# Designing a minibinder against a halobacterial ester cyclase

The target was an ester cyclase from Halobacteria, or possibly one domain of it.

Target sequence: MSKASTTEHEQTLNTYQDFEDLWNGNLSKLDVVAESITFYNPSLPEGELHGREAFEAYLRKVRSAFPDWYVVADDLLVGDGIVMKEWTITGTHEGEFKGVPPTGREIEFKGMGKDIIADGKVQEQRLYHNPQGVPEQLGLTED

Starting binder, 65 residues: MKSLAEYIKELFKENGFEEEPFEWPGGKRPRPTIIIENPTPEEYKIFDRAFEEYQKEFLEEEKKK

The two are predicted to dock like this:
């Protein structure tokens, strides 16, 4: 079993798997997030947020709005302390999100990401996607 | 356009890197994974630059849908 001789990229992948599980709703994995995490997401008002508490609040807000939010890594590249990926996210808009009441519409959007992992924790996550994608799929206009 | 994995594999072949296939833990099916063990600073820069260039094209293609 490879666990008896764990390499750095295997440790990176194990941490990443817990992080993916967290995004998919397993909040018992929150400890995989570094206390000082930086999260870059073009959908955020300032493009980024800082700290495990703010990150957790965001995760909970997203899941409250999309209880079936689900991310799949379509392609995954793993190095020592770094993960790069293409992903697909699906969900159904069943709760309030950013002041918008639930629309009942389904979303599916793709993007890419880069995660920096050190000390068994995710130190940085950077997302790359079209921030207009979800609003357009929900039938919303900007303003 | 090529997938991220195909793009990076071609770049790795040009630089003499090898990939190590393995089953994705917790996944429902195997997916391509490229492993970079002990990258040199030059290898890291090549890899990171390629990712940044690829993601721009990826997003341009996604906007066409």
């Amino acid at each position: 079993m490879s666990k008896a001789s764990t390499t750095e990229h295997e440790q990176t992948l194990n941490t990443y798997q817990d992080f993916e599980d967290l995004w998919n709703g397993n909040l018992s994995k929150l400890d995989v997030v570094a206390e000082s995490i930086t999260f870059y997401n073009p959908s955020l008002p300032e493009g980024e947020l800082h700290g495990r508490e703010a990150f957790e609040a965001y995760l909970r807000k997203v899941r409250s709005a999309f209880p079936d939010w689900y991310v799949v890594a379509d392609d995954l590249l793993v190095g020592d302390g770094i993960v790069m990926k293409e992903w697909t996210i699906t969900g159904t808009h069943e709760g309030e999100f950013k002041g918008v009441p639930p629309t009942g519409r389904e979303i599916e959007f793709k993007g890419m990401g880069k995660d920096i992992i050190a000390d068994g924790k995710v130190q940085e996550q950077r997302l790359y996607h079209n921030p207009q994608g979800v609003p357009e799929q929900l039938g919303l206009t900007e303003d | 356009m090529k997938s991220l994995a195909e793009y990076i594999k071609e770049l790795f072949k040009e630089n003499g890197f090898e990939e190590e296939p393995f089953e994705w833990p917790g996944g429902k099916r195997p997916r391509p994974t490229i492993i970079i063990e002990n990258p040199t600073p030059e290898e890291y820069k090549i890899f990171d630059r390629a990712f940044e260039e690829y993601q721009k094209e990826f997003l341009e293609e996604e906007k066409k849908k």

The site lay mostly on the target's strands, where Leu77, Met84, Met112 and Tyr128 mingled with charged residues such as Asp75, Glu86 and Lys114. A target helix added His9, Leu13 and Gln17. The binder met this surface with two helices and two strands.

All structures were computed, and each change's effect was inferred from those predictions rather than measured. Each variant was made from, and compared with, the best design so far, called the incumbent.

## 1. E52L

Glu52, in the binder's second helix, formed a salt bridge with target Lys114 and a hydrogen bond with Tyr128. According to the prediction, E52L likely had no effect on binding, and it was set aside. Leucine kept only the packing against Tyr128, suggesting that both polar links were dispensable.

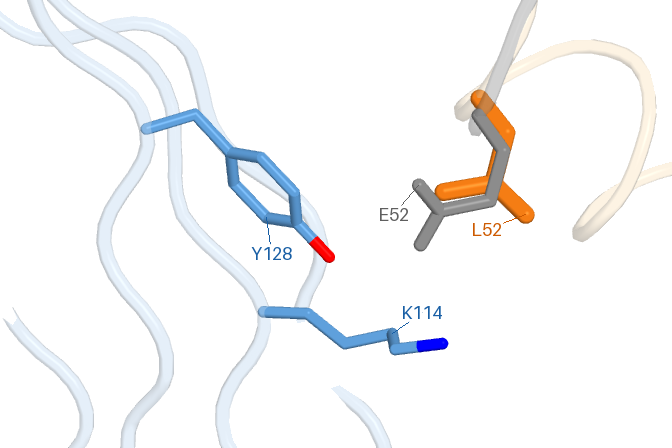
E52L is shown with the old side chain gray, the new one orange, and target Lys114 and Tyr128 blue. These views use one predicted model apiece and draw its polar contacts as dashes; only those that persist from model to model count as bonds in the text.

## 2. W24S+E52V

Trp24, in the binder's first strand, lay against target Leu13, Tyr16, Gln17 and Leu76, while Glu52 held target Lys114 and Tyr128. Predicted affinity was similar, so the incumbent stayed. Neither new residue made steady contact. A new salt bridge between binder Lys28 and target Asp21 may have helped compensate.

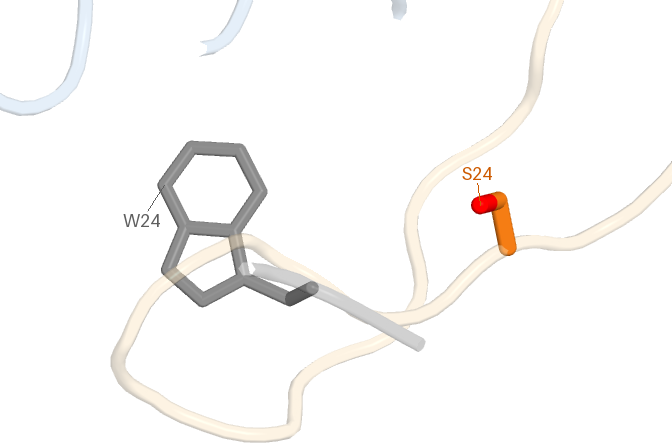
W24S is shown with the old binder laid onto the new pose and no target residue close enough to draw.

## 3. D48G

Asp48, in the binder's second helix, also formed a salt bridge with target Lys114. D48G was predicted to leave a poorer binder. Glycine only grazed target Met84, and the binder's first strand lost contacts. The missing charge pair, glycine's tendency to destabilize helices, or both could have been responsible.

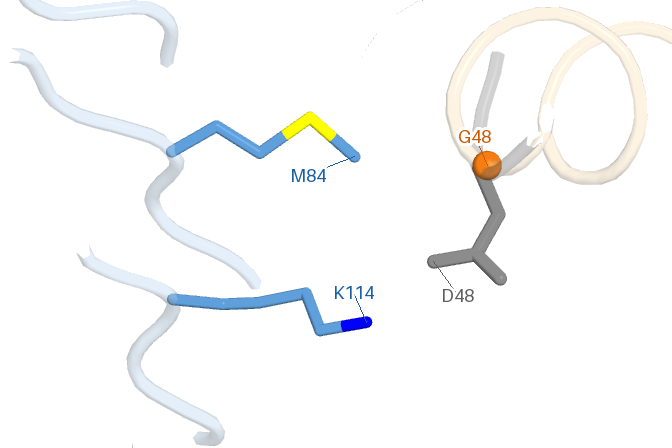
D48G is shown with target Met84 and Lys114.

## 4. L4F

Leu4, in the binder's first helix, touched target Lys85, Glu86 and Met112. The L4F variant probably bound more strongly, as modelled, and became the incumbent. Phenylalanine kept the backbone hydrogen bond to Glu86 and the Met112 contact while reaching target Asp75, Leu77 and Met84. Its larger ring plausibly covered this hydrophobic patch better.

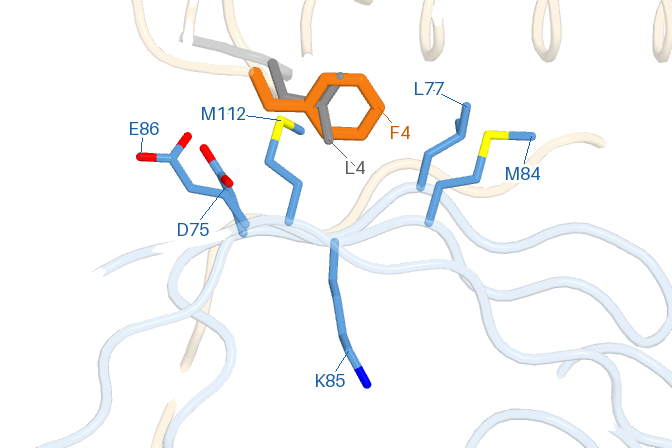
L4F is shown among target Asp75, Leu77, Met84, Lys85, Glu86 and Met112.

## 5. I8L+I34L

Binder Ile8, in the first helix, and Ile34, in the second strand, both rested on target Leu77. Ile34 also paired with the backbone of target Leu76 and Val78. Together the changes produced looser predicted binding. The leucines retained these contacts, leaving no obvious local explanation, although binder Arg31 lost its salt bridge to target Glu20. Leucine's weaker preference for strands may have mattered.

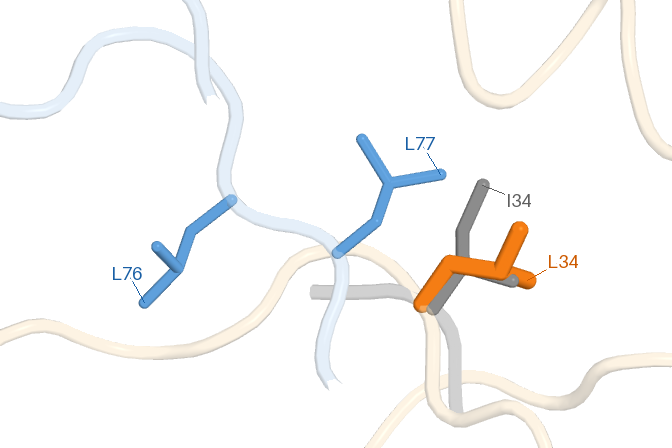
I34L is shown with target Leu76 and Leu77.

## 6. P39R+Q55Y

Pro39, in a binder loop, grazed target Asp80, while Gln55, in the second helix, lay on target Met112 and Tyr128. The prediction indicated that P39R+Q55Y likely enhanced binding, and both changes were carried forward.

Arg39 remained marginal. Tyr55 kept glutamine's contacts, reached target His129 and hydrogen-bonded to its backbone. A ring tipped with a hydroxyl seemed suited to both jobs, but neither change was tested alone, and binder Glu37 also gained hydrogen bonds to target His9.

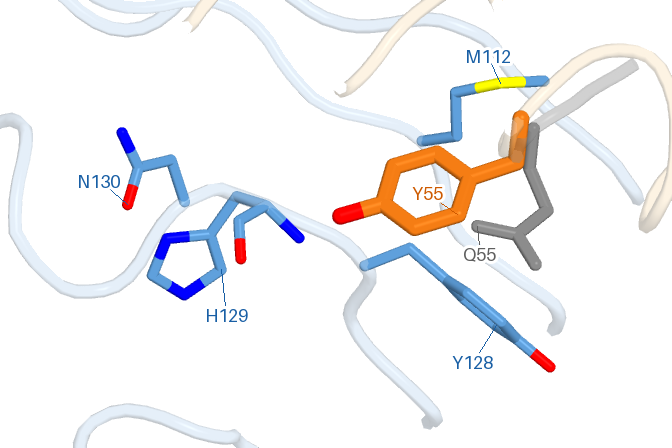
Q55Y is shown with target Met112, Tyr128, His129 and Asn130.

## 7. F51I+Y55S

Phe51, in the binder's second helix, covered target Met84, Met112, Gly113, Lys114 and Tyr128. A turn away, binder Tyr55 reached target His129. Predicted affinity was lower than the incumbent's. Ile51 lost Gly113 and Lys114, and Ser55 lost His129, suggesting that the smaller side chains could not span the surface the rings had covered.

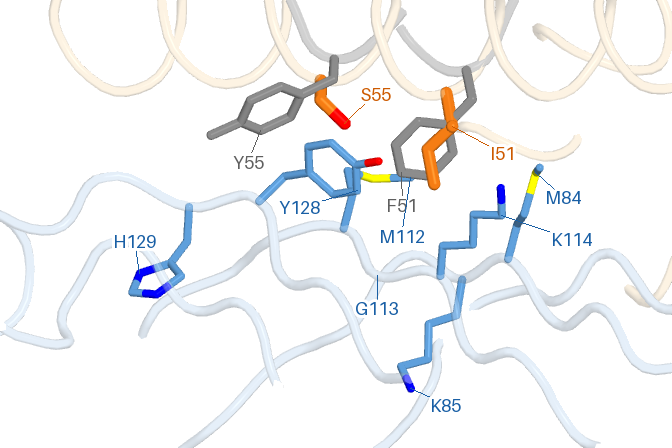
F51I+Y55S is shown with target residues including Met84, Met112, Tyr128 and His129.

## 8. N15E

Asn15, in the binder's first helix, had no consistent partner on the target. N15E was predicted to leave binding unchanged and was not kept. Glutamate found no partner either, which probably explained the result.

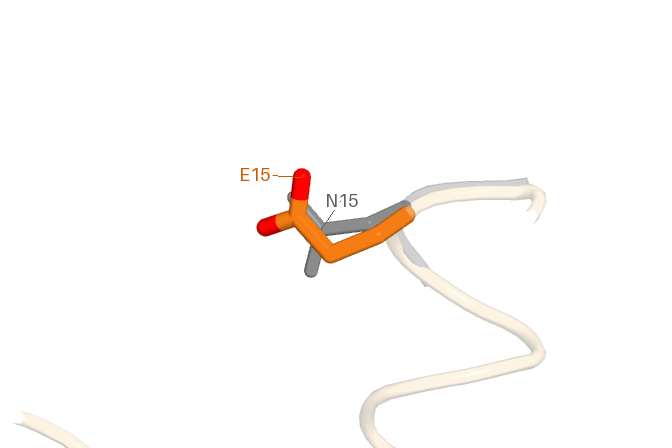
N15E is shown with no target residue near enough to draw.

## 9. F22L+F58N

Binder Phe22, in the first strand, touched target His9 and Leu13. Phe58, in the second helix, lay across target Glu86, Lys110, Gly111 and Met112. This variant was expected to bind less strongly. Leu22 only brushed its partners, and Asn58 made no lasting contact. Lost aromatic packing at either position could have been the cause.

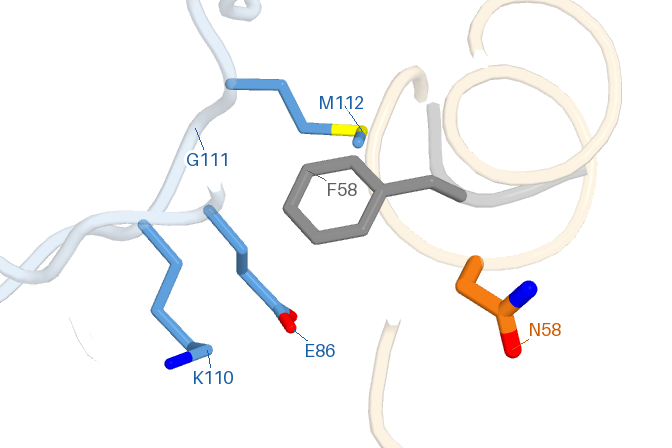
F58N is shown with target Glu86, Lys110, Gly111 and Met112.

## 10. I35R+L59N

Binder Ile35, in the second strand, rested against target His9, and Leu59, in the second helix, against target Asn130. The pair produced looser computed binding. Both replacements made only faint contact, and binder Glu37 lost its hydrogen bond to the His9 backbone. The polar side chains presumably packed less well than the hydrophobic originals.

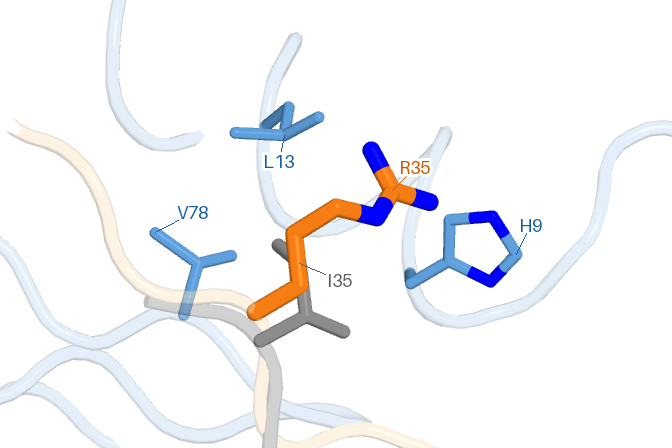
I35R is shown with target His9, Leu13 and Val78.

## 11. F4Y+F51Q

Binder Phe4 and Phe51 both pressed on target Met84 and Met112, with Phe4 also touching Leu77. As modelled, F4Y+F51Q likely diminished binding. Tyr4 kept both methionines but lost Leu77, whereas Gln51 retained only target Tyr128. Removing the ring at position 51 was a plausible cause, consistent with variant 7, though neither variant isolated it.

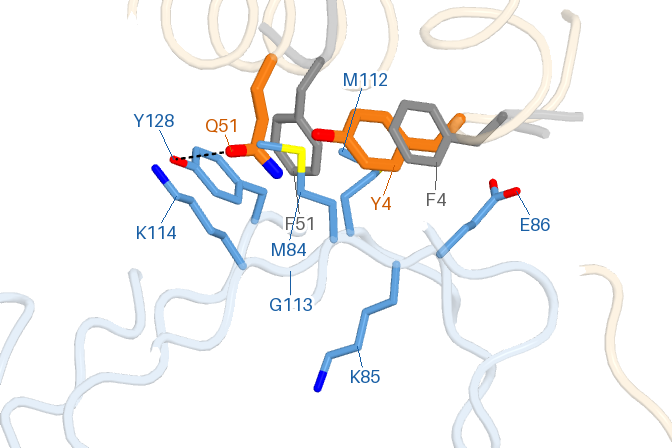
F4Y+F51Q is shown with target residues including Met84, Glu86, Met112 and Tyr128.

## 12. I36Y+E37T

Ile36, in the binder's second strand, touched target Leu77 and paired with the Val78 backbone. Glu37, in the following loop, hydrogen-bonded to target His9 but sat near the like charges of target Glu8 and Asp80. The variant's predicted affinity was lower. Tyr36 lost Leu77 and the backbone pairing, and Thr37 lost the His9 bonds. These losses apparently outweighed any relief of charge repulsion.

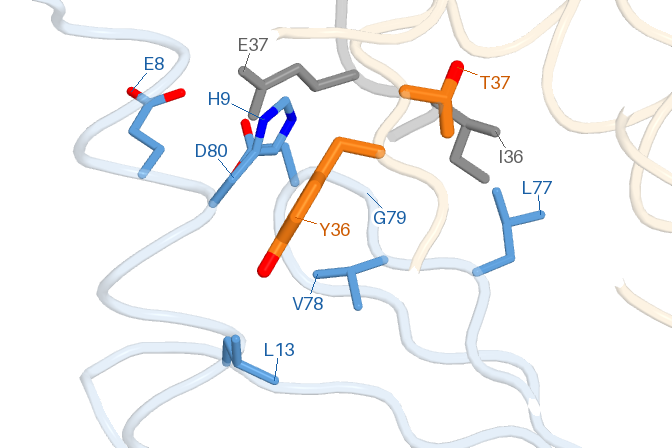
I36Y+E37T is shown with target residues including His9, Leu77, Val78 and Asp80.

## 13. A5V+K28P

Ala5, in the binder's first helix, touched target Asp75 and made a backbone hydrogen bond to it. Lys28, in a binder loop, had no steady partner. A5V+K28P was predicted to give a better binder and became the incumbent.

Val5 lost the hydrogen bond but added target Leu76, and Pro28 settled against target Val72. Extra hydrophobic contact or a stiffer loop may have helped, but the two changes could not be separated.

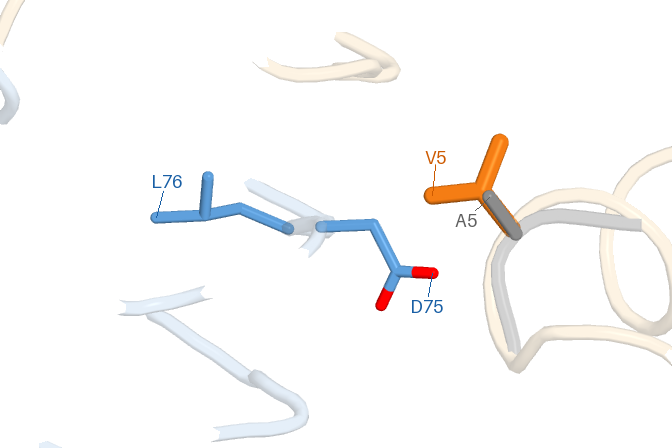
A5V is shown with target Asp75 and Leu76.

## 14. E52L+L59F

Binder Glu52 still held target Lys114 and Tyr128, and Leu59 touched target Asn130. The variant was expected to bind about as strongly, so the incumbent remained. Leu52 again kept only Tyr128, while Phe59 added target His129. Since E52L alone had been neutral, the added ring probably contributed little.

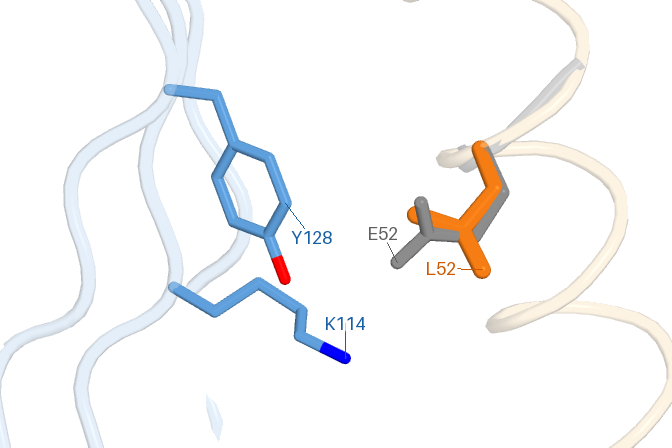
E52L is shown with target Lys114 and Tyr128.

## 15. V5M+P32I

Binder Val5 lay against target Asp75 and Leu76. Pro32, in the binder's second strand, touched Asp75 and paired with the Leu76 backbone. The changes produced looser predicted binding. The contacts did not readily explain this, since both positions kept their partners and Ile32 added a backbone hydrogen bond to Asp75. Losing proline's rigidity, or some packing elsewhere, may have contributed.

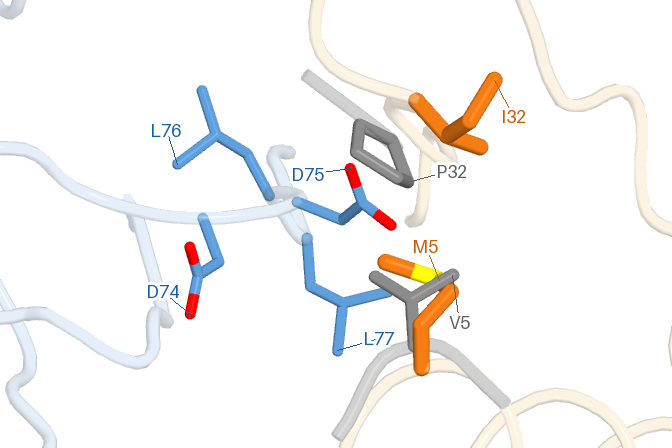
V5M+P32I is shown with target Asp74, Asp75, Leu76 and Leu77.

## 16. E62Q

Glu62, late in the binder's second helix, scarcely reached target Lys110. By the prediction, E62Q likely had no effect on binding, and it was not kept. Glutamine rested against Lys110, but this peripheral contact apparently mattered little.

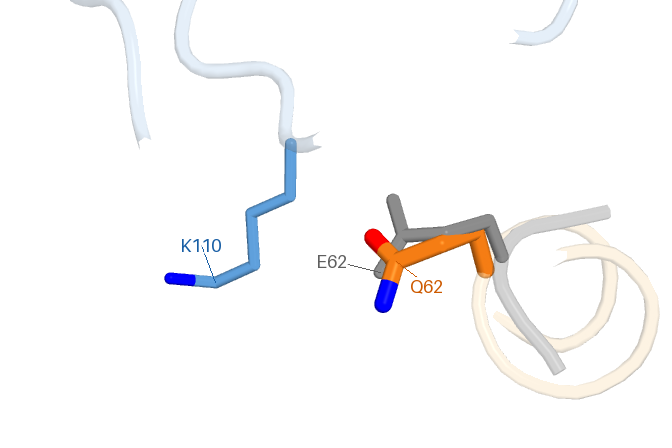
E62Q is shown with target Lys110.

## What the predictions favored

The best design carried L4F+A5V+K28P+P39R+Q55Y. It was predicted to bind far better than the starting binder, with a confidently modelled interface.

Final sequence: MKSFVEYIKELFKENGFEEEPFEWPGGPRPRPTIIIENRTPEEYKIFDRAFEEYYKEFLEEEKKK

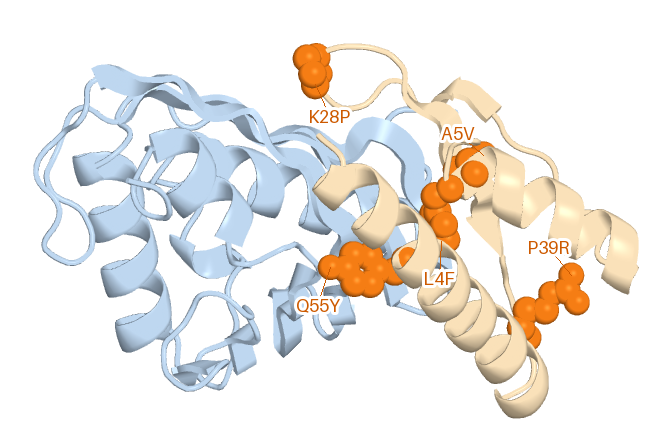
The final complex is shown with the target pale blue, the binder pale orange and the changed side chains as orange spheres.

The predictions favored aromatic side chains around target Met84, Met112 and Tyr128, supplied by binder Phe4, Phe51, Tyr55 and Phe58. Only Phe4's benefit was isolated. They also favored keeping binder Pro32 and Ile34 through Ile36 in the strand paired with target Leu76 and Val78, along with Glu37 facing target His9 and Asp48 facing target Lys114. Compact nonpolar residues at binder positions 5 and 28 were favored as a pair. Arg39 arrived with Tyr55 and had no evident role of its own.

Binder positions 15, 24, 52 and 62 tolerated the replacements tried, as did position 59 with phenylalanine, so even a well-connected residue was not always essential. The predictions argued against glycine at position 48, and against combinations that removed the second helix's interface rings or altered the paired strand.